# A minibinder against the helical face of a secreted protein

A leucine stood out among the small and polar residues on one helix of the target, a secreted protein or possibly one domain of it. The starting binder, 79 residues long, met this site with three helices.

Target sequence: MTLPIGSYVVEIRTGRVGTLMGREGPYVQIRPLGGGREWDVEPDGVREATSAERLSAATAHVNARSRGEVP

Starting binder: GPSPEEREEARRRYIRRLRQVIRALQQLAQRSPENRAIYERTIRQTQQQLQRALAGEFEDGDYYSESDFDRIFRLIREQ

Co-folded model of the target and the binder:
Amino acid sequence: MTLPIGSYVVEIRTGRVGTLMGREGPYVQIRPLGGGREWDVEPDGVREATSAERLSAATAHVNARSRGEVP
Amino acid sequence: GPSPEEREEARRRYIRRLRQVIRALQQLAQRSPENRAIYERTIRQTQQQLQRALAGEFEDGDYYSESDFDRIFRLIREQ
């Protein structure tokens, strides 16, 4: 995987969107759009998010935050 | 905390923003058949939030962040 740090990415298995933060050992680290705890994914389980996926994720984050839920 | 008037102003602003987002997503769905499904799903989610706001369903917390909506509108322009 050759995406630069900060790229918007999707975990293929779950459809979860975040930003690529780095690689540690056998995994890449992804940060949620609202910030918070990063999670690990195998490099083959991650792909670049499309522009439509980025928009959908940003909108979903706002909607969840509006209900008092923290992503 | 915010006064009752400040809360009502924030609610009206939020409703305005959600309507703007829905309108923009509808236009994107028309122009982009390959992304129609994701835009339509996002529209449905946002319409549910709009109905909650219109019904006066307020939760504690700040759901009026302009920076979050600024990000959404920037991403809309990039589509």
């Amino acid at each position: 995987m050759t995406l630069p740090i900060g790229s918007y990415v999707v975990e293929i298995r779950t459809g979860r969107v975040g930003t690529l933060m780095g690689r540690e050992g056998p995994y890449v680290q992804i940060r949620p759009l609202g910030g918070g705890r990063e999670w690990d994914v195998e490099p083959d389980g991650v792909r670049e998010a499309t522009s439509a996926e980025r928009l959908s994720a940003a909108t979903a984050h706002v909607n969840a935050r509006s209900r008092g839920e923290v992503p | 905390g915010p006064s009752p008037e400040e809360r009502e102003e924030a609610r009206r602003r939020y409703i305005r923003r959600l309507r703007q987002v829905i309108r923009a997503l509808q236009q994107l769905a028309q122009r982009s058949p390959e992304n129609r499904a994701i835009y339509e799903r996002t529209i449905r989610q946002t319409q549910q939030q709009l109905q909650r706001a219109l019904a006066g369903e307020f939760e504690d917390g700040d759901y009026y962040s302009e920076s979050d909506f600024d990000r959404i509108f920037r991403l809309i322009r990039e589509q």

That leucine, Leu55, lay toward one end of the target's site, with Val62, Asn63 and Arg65 toward the other. All structures and changes in binding were computed, not measured. Each mutant was compared with the template, the best design up to that point.

## Around target Ala52 and Leu55

Q45P/F69A/L75I/I76N changed binder residues along the site: Gln45 had grazed target Ala60 and Asn63, Phe69 had rested on Val62, Leu75 on Arg54 and Leu55, and Ile76 on Leu55. When these mutations were applied, predicted binding fell sharply. No reliable complex emerged. Lost hydrophobic packing or a proline within helix 2 could have been responsible.

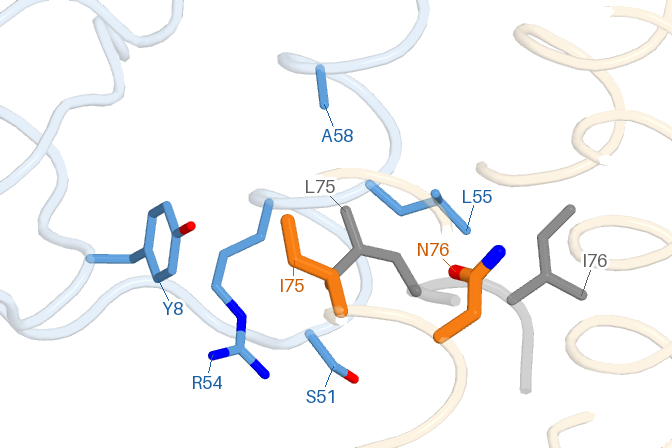
L75I and I76N are shown with old side chains in gray, new ones in orange, and target Tyr8, Ser51, Arg54, Leu55 and Ala58 in blue. The close-ups each come from a single predicted structure, whose polar contacts are dashed; only those that persist from model to model count as bonds in the text.

N35Y enlarged a helix 2 residue that lay against target Ala52. The predicted result was a loss. Tyrosine kept the same partner, so the contacts did not explain the decline.

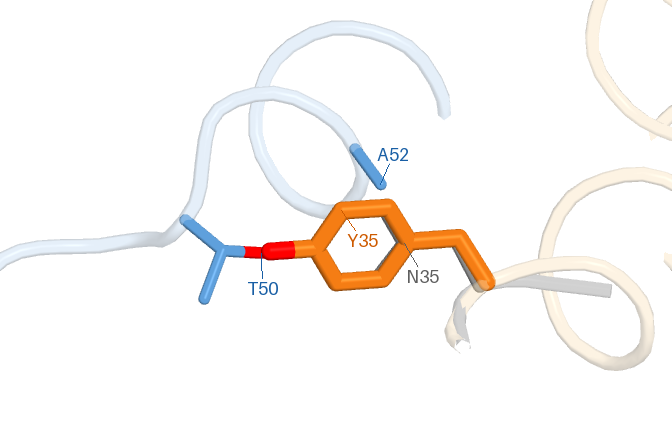
N35Y is shown beside target Thr50 and Ala52.

D68T/R71I/L75M/Q79W altered helix 3 and the binder's tail. Asp68 had touched target Val62 and formed a salt bridge with Arg65, while Arg71 had brushed Leu33, Ala58 and His61. Leu75 had covered target Arg54 and Leu55, and Gln79 had contacted Ser51 and Leu55 while hydrogen-bonding to the backbone of Ser51 and Ala52. This mutant was predicted to bind far worse. It could not be placed with confidence, perhaps because polar anchors at both ends were removed together.

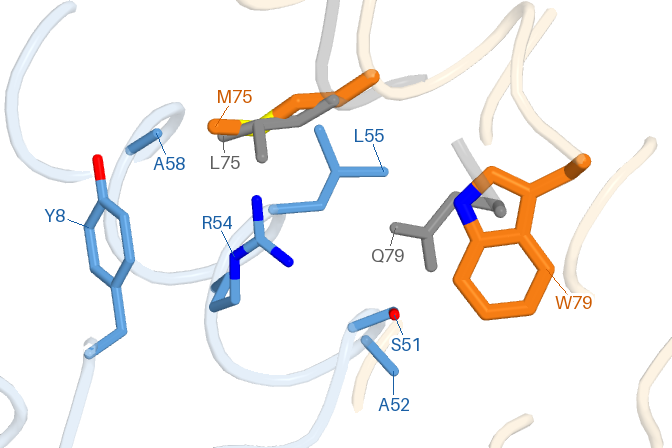
L75M and Q79W are shown near target Ser51, Ala52, Arg54 and Leu55.

I38N replaced a helix 2 isoleucine nestled against target Ala52, Glu53 and Ser56. Following this mutation, modelled binding was weaker. Asparagine hydrogen-bonded to Ser56 and the Ala52 backbone, which apparently did not repay the lost packing.

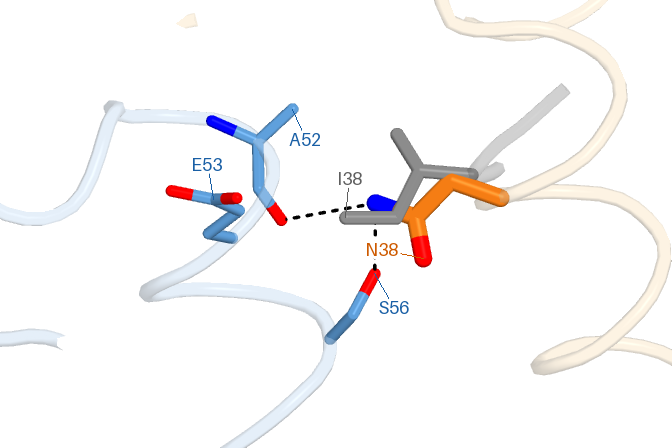
I38N is shown with target Ala52, Glu53 and Ser56.

I38V/Y63E/D68G/I72K changed the same isoleucine and the binder's salt-bridging Asp68, along with loop residue Tyr63, which had skimmed target Ser66, and Ile72, which had covered target Ala58, Thr59 and Val62. With these mutations, the binder was expected to engage far less readily. No dependable pose was found. Placing a charge on a largely nonpolar patch was one of several possible causes.

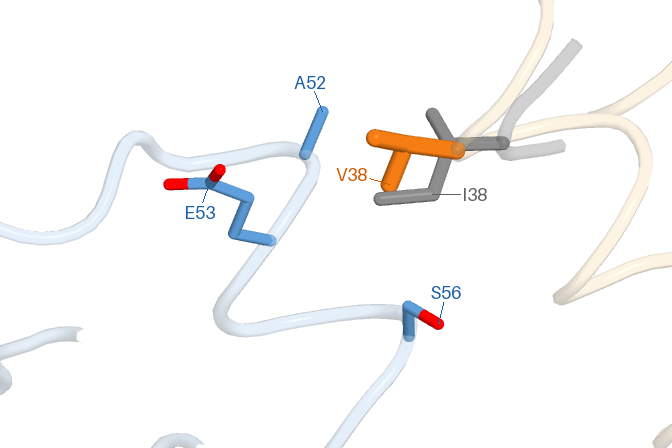
I38V is shown with target Ala52, Glu53 and Ser56.

## Binder helix 1 and the loop before helix 3

L28Q made a helix 1 residue at the fringe of target Leu55 polar. When it was applied, predicted binding stayed about level. Glutamine remained peripheral, which probably explained the tolerance. Binder Gln45 gained a hydrogen bond to target Asn63, while Gln79 lost its bond to the target's Ala52 backbone. The mutation was not kept.

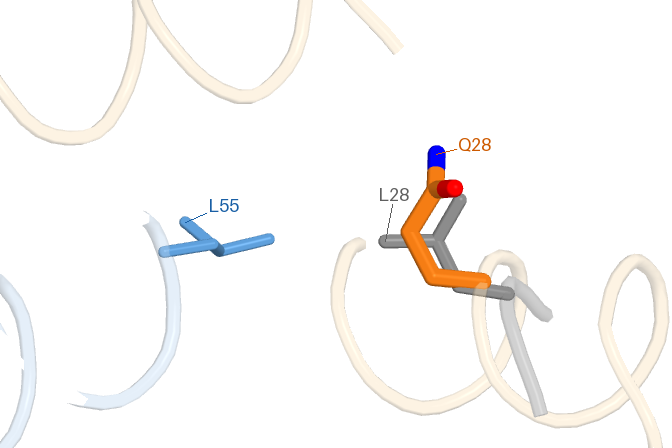
L28Q is shown beside target Leu55.

Y14Q replaced a helix 1 tyrosine that touched and hydrogen-bonded to target Ser66. The prediction was essentially no change, and the template stayed. Gln14 made no lasting contact, but binder Gln49, Arg52 and the Asp62 backbone bonded to Ser66, possibly compensating. Binder Gln49 lost its bond to target Arg67, and Phe69 and Ile72 lost their packing against target Val62 and Ala58, respectively.

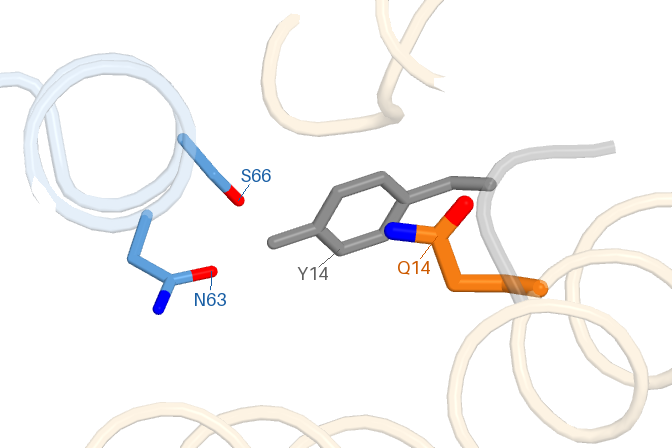
Y14Q is shown with target Asn63 and Ser66.

D62N neutralized a binder loop aspartate that only grazed target Arg65. This mutant was predicted to bind better and became the template. Asn62 had no persistent contact with the target, so the contacts left the gain unexplained. An effect on loop shape or overall charge was possible.

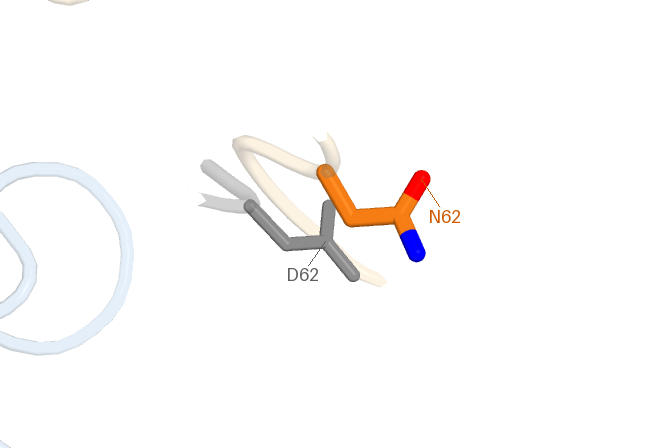
D62N is shown with no target residue close enough to draw.

## Along the target helix, from Ser51 to Arg67

V21P/L28W/N35L/R52A changed binder Val21 and Leu28, lightly touching target Thr59 and Leu55, and binder Asn35 and Arg52, resting on target Ala52 and Arg67. Following these mutations, computed binding was much weaker. The complex was too uncertain to interpret. Proline may have disrupted helix 1, although its effect was not isolated.

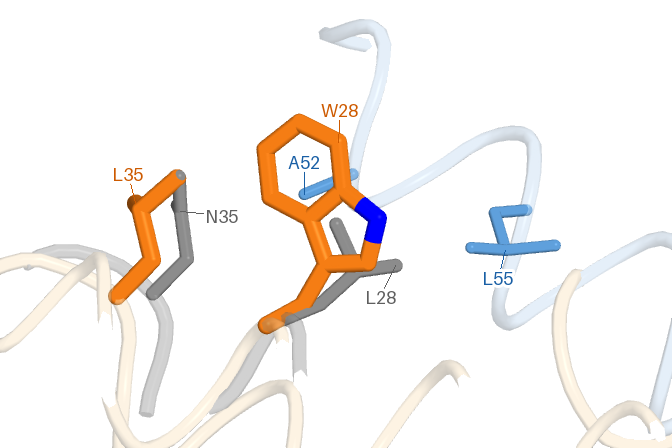
N35L and L28W are overlaid on the template's pose beside target Ala52 and Leu55.

Q79R replaced the binder's last residue, which contacted target Ser51 and Leu55 and bonded to the backbone of Ser51 and Ala52. The resulting binder was expected to engage less readily. Arginine retained only the packing against Ser51, suggesting that glutamine's amide better suited the exposed backbone at the start of the target helix.

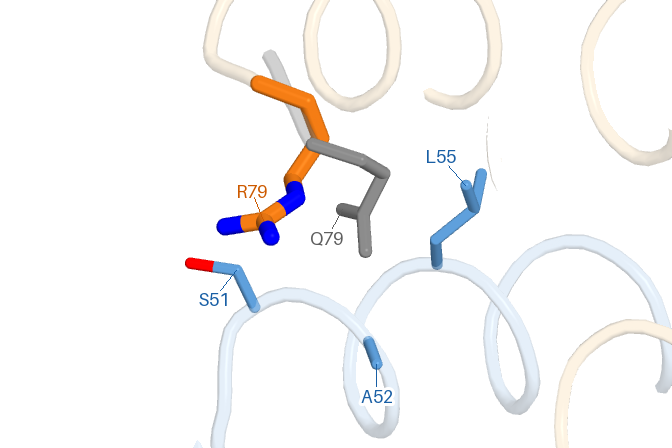
Q79R is shown with target Ser51, Ala52 and Leu55.

T42L/Y64Q/D68Y/F69L replaced binder Thr42, which bonded to target Ser56 and touched Thr59, and Tyr64, which brushed target Ser66. It also changed Asp68 and Phe69, both against target Val62, the former paired with Arg65. When these were applied, predicted binding dropped steeply. No convincing pose remained, plausibly because bulkier side chains displaced a hydrogen bond and a salt bridge.

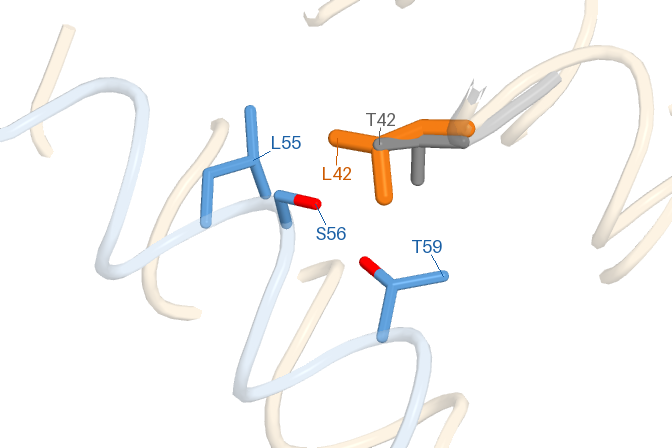
T42L is overlaid on the template's pose beside target Leu55, Ser56 and Thr59.

L75T shortened the helix 3 leucine lying across target Arg54 and Leu55. The computed result was a loss. Threonine reached both residues, and binder Glu78 gained a salt bridge to Arg54. The contacts alone therefore gave no reason, although threonine's smaller nonpolar surface or lower helix propensity may have mattered.

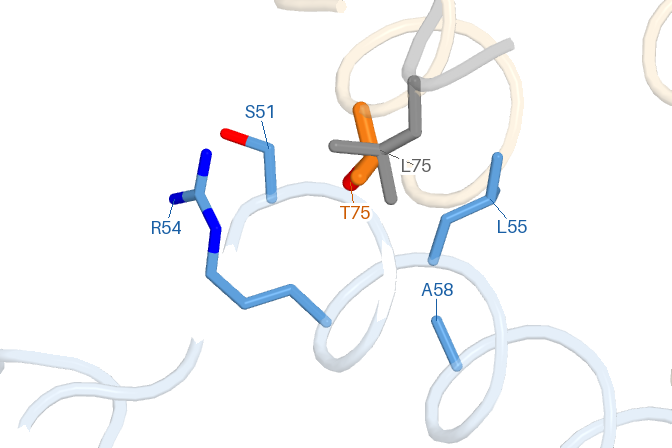
L75T is shown with target Ser51, Arg54, Leu55 and Ala58.

Q45V changed a helix 2 glutamine in glancing contact with target Ala60 and Asn63. This mutant was predicted to bind worse. Valine grazed only Asn63. So small a change in contact explained little, though a short, branched side chain may have suited this helical position poorly.

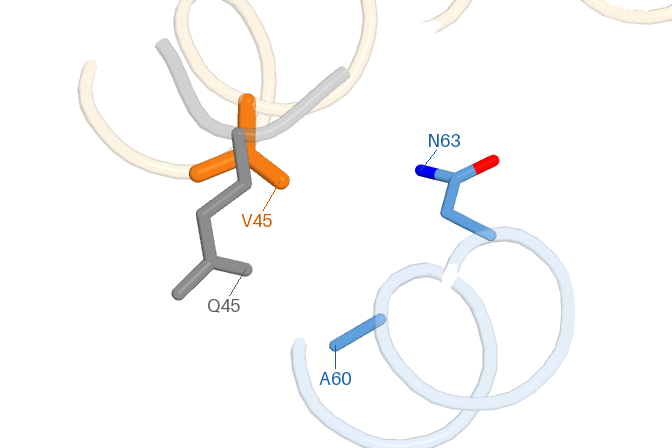
Q45V is shown with target Ala60 and Asn63.

Y14Q/I38R/T42N/Q49G again replaced the binder tyrosine bonded to target Ser66, this time alongside changes in helix 2. Ile38 had packed against target Ala52, Glu53 and Ser56, Thr42 had bonded to Ser56 and touched Thr59, and Gln49 had lain against Asn63 and Arg67, bonding to the latter. With these mutations, the binder was expected to engage more readily, and it became the template.

Binder Asn42 bonded to both the side chain and backbone of target Ser56 and packed against Ser56 and Thr59. Arg38 also leaned on Ser56, while Gln14 and Gly49 made no lasting contacts. Binder Tyr39, Gln45 and Arg52 gained contacts with target Leu55, Asn63 and Ser66, respectively, and Phe69 left target Val62. Fuller hydrogen bonding around Ser56 may have helped, but no single mutation could be credited, and Y14Q alone had been neutral earlier.

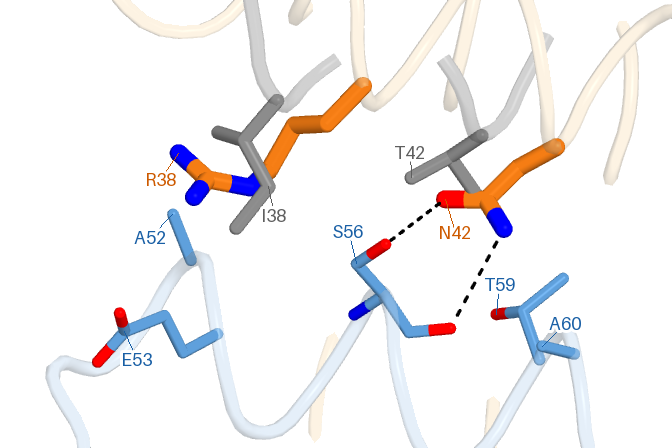
T42N and I38R are shown with target Ala52, Glu53, Ser56, Thr59 and Ala60.

## The partners of target Leu55, Asn63 and Arg65

L25E/S65I/D68L/L75Y replaced binder Leu25 and Leu75, both against target Leu55, and binder Ser65 and Asp68, which held target Arg65 by a hydrogen bond and a salt bridge. Following these mutations, modelled binding was far weaker. No trustworthy arrangement was found. Putting charge beside the leucine and nonpolar groups beside the arginine probably mismatched both regions.

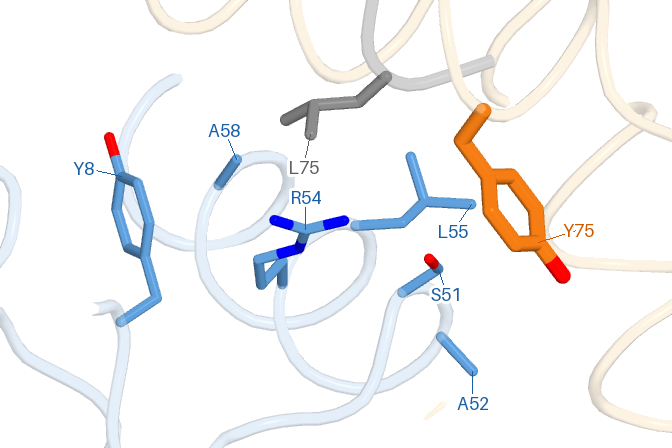
L75Y is shown near target Ser51, Arg54, Leu55 and Ala58.

Y39E/Q45E/T46N/R71K changed binder Tyr39, against target Ala52 and Leu55, and Gln45, against target Asn63. Binder Thr46 and Arg71 had hydrogen-bonded to target Asn63 and His61, respectively. When these mutations were applied, predicted binding fell greatly. Glu39 bonded to target Ser56 and Glu45 added a salt bridge to target Arg67, but Asn46 and Lys71 made only faint contacts. Binder Leu28 took over from Leu25 on target Leu55, and Asn42 traded a bond to target Ser56 for one to Thr59. The new polar contacts apparently did not offset the lost packing and hydrogen bonds.

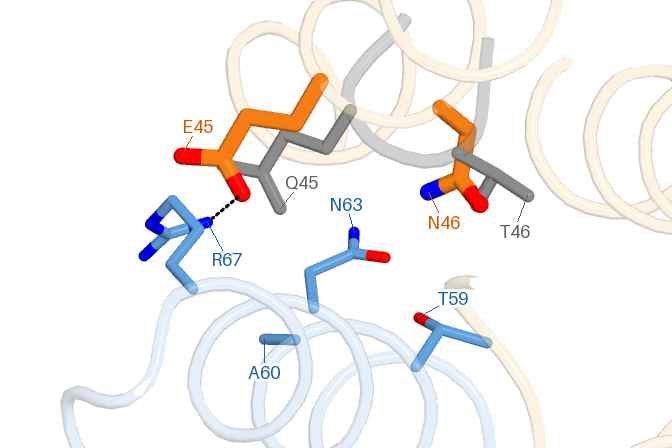
Q45E and T46N are shown with target Thr59, Ala60, Asn63 and Arg67.

## The whole interface

The best design carried Y14Q/I38R/T42N/Q49G/D62N. It was predicted to bind far better than the starting binder, through a confidently modelled interface.

Final binder: GPSPEEREEARRRQIRRLRQVIRALQQLAQRSPENRARYERNIRQTQQGLQRALAGEFEDGNYYSESDFDRIFRLIREQ

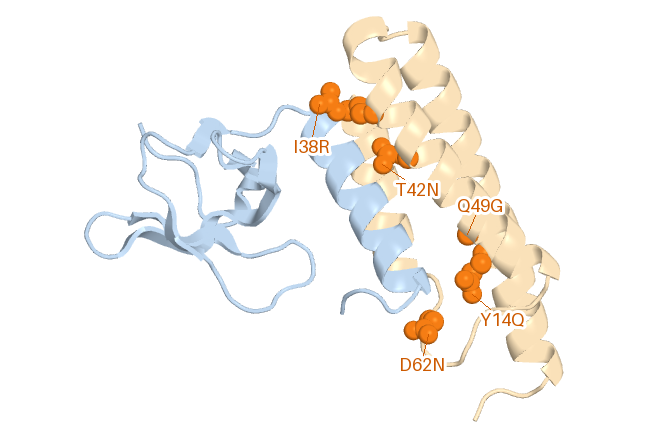
The final complex is shown with the target in pale blue, the binder in pale orange and the mutated side chains as orange spheres.

The predictions favored a nonpolar core, with binder Leu25, Tyr39, Leu75 and Ile76 around target Leu55, and Ile72 over target Thr59 and Val62. Neutral polar groups bordered it: binder Gln79 at target Ser51, Asn42 at Ser56, Gln45 and Thr46 at Asn63, and Tyr64 at Asn63 and Ser66. The binder's acidic Asp68 and Glu78 met target Arg65 and Arg54, while its Arg52, Ser65 and Arg71 bonded to target Ser66, Arg65 and His61.

Single mutants supported asparagine at binder positions 35 and 62, glutamine at 45 and 79, leucine at 75, and a side chain at 38 able to pack against the target. Evidence for the other positions came from modelled contacts and combined mutations. With that limit, the predictions favored avoiding prolines within helices, charges in the nonpolar core, loss of the acid facing target Arg65, and hydrogen bonds gained at the cost of packing.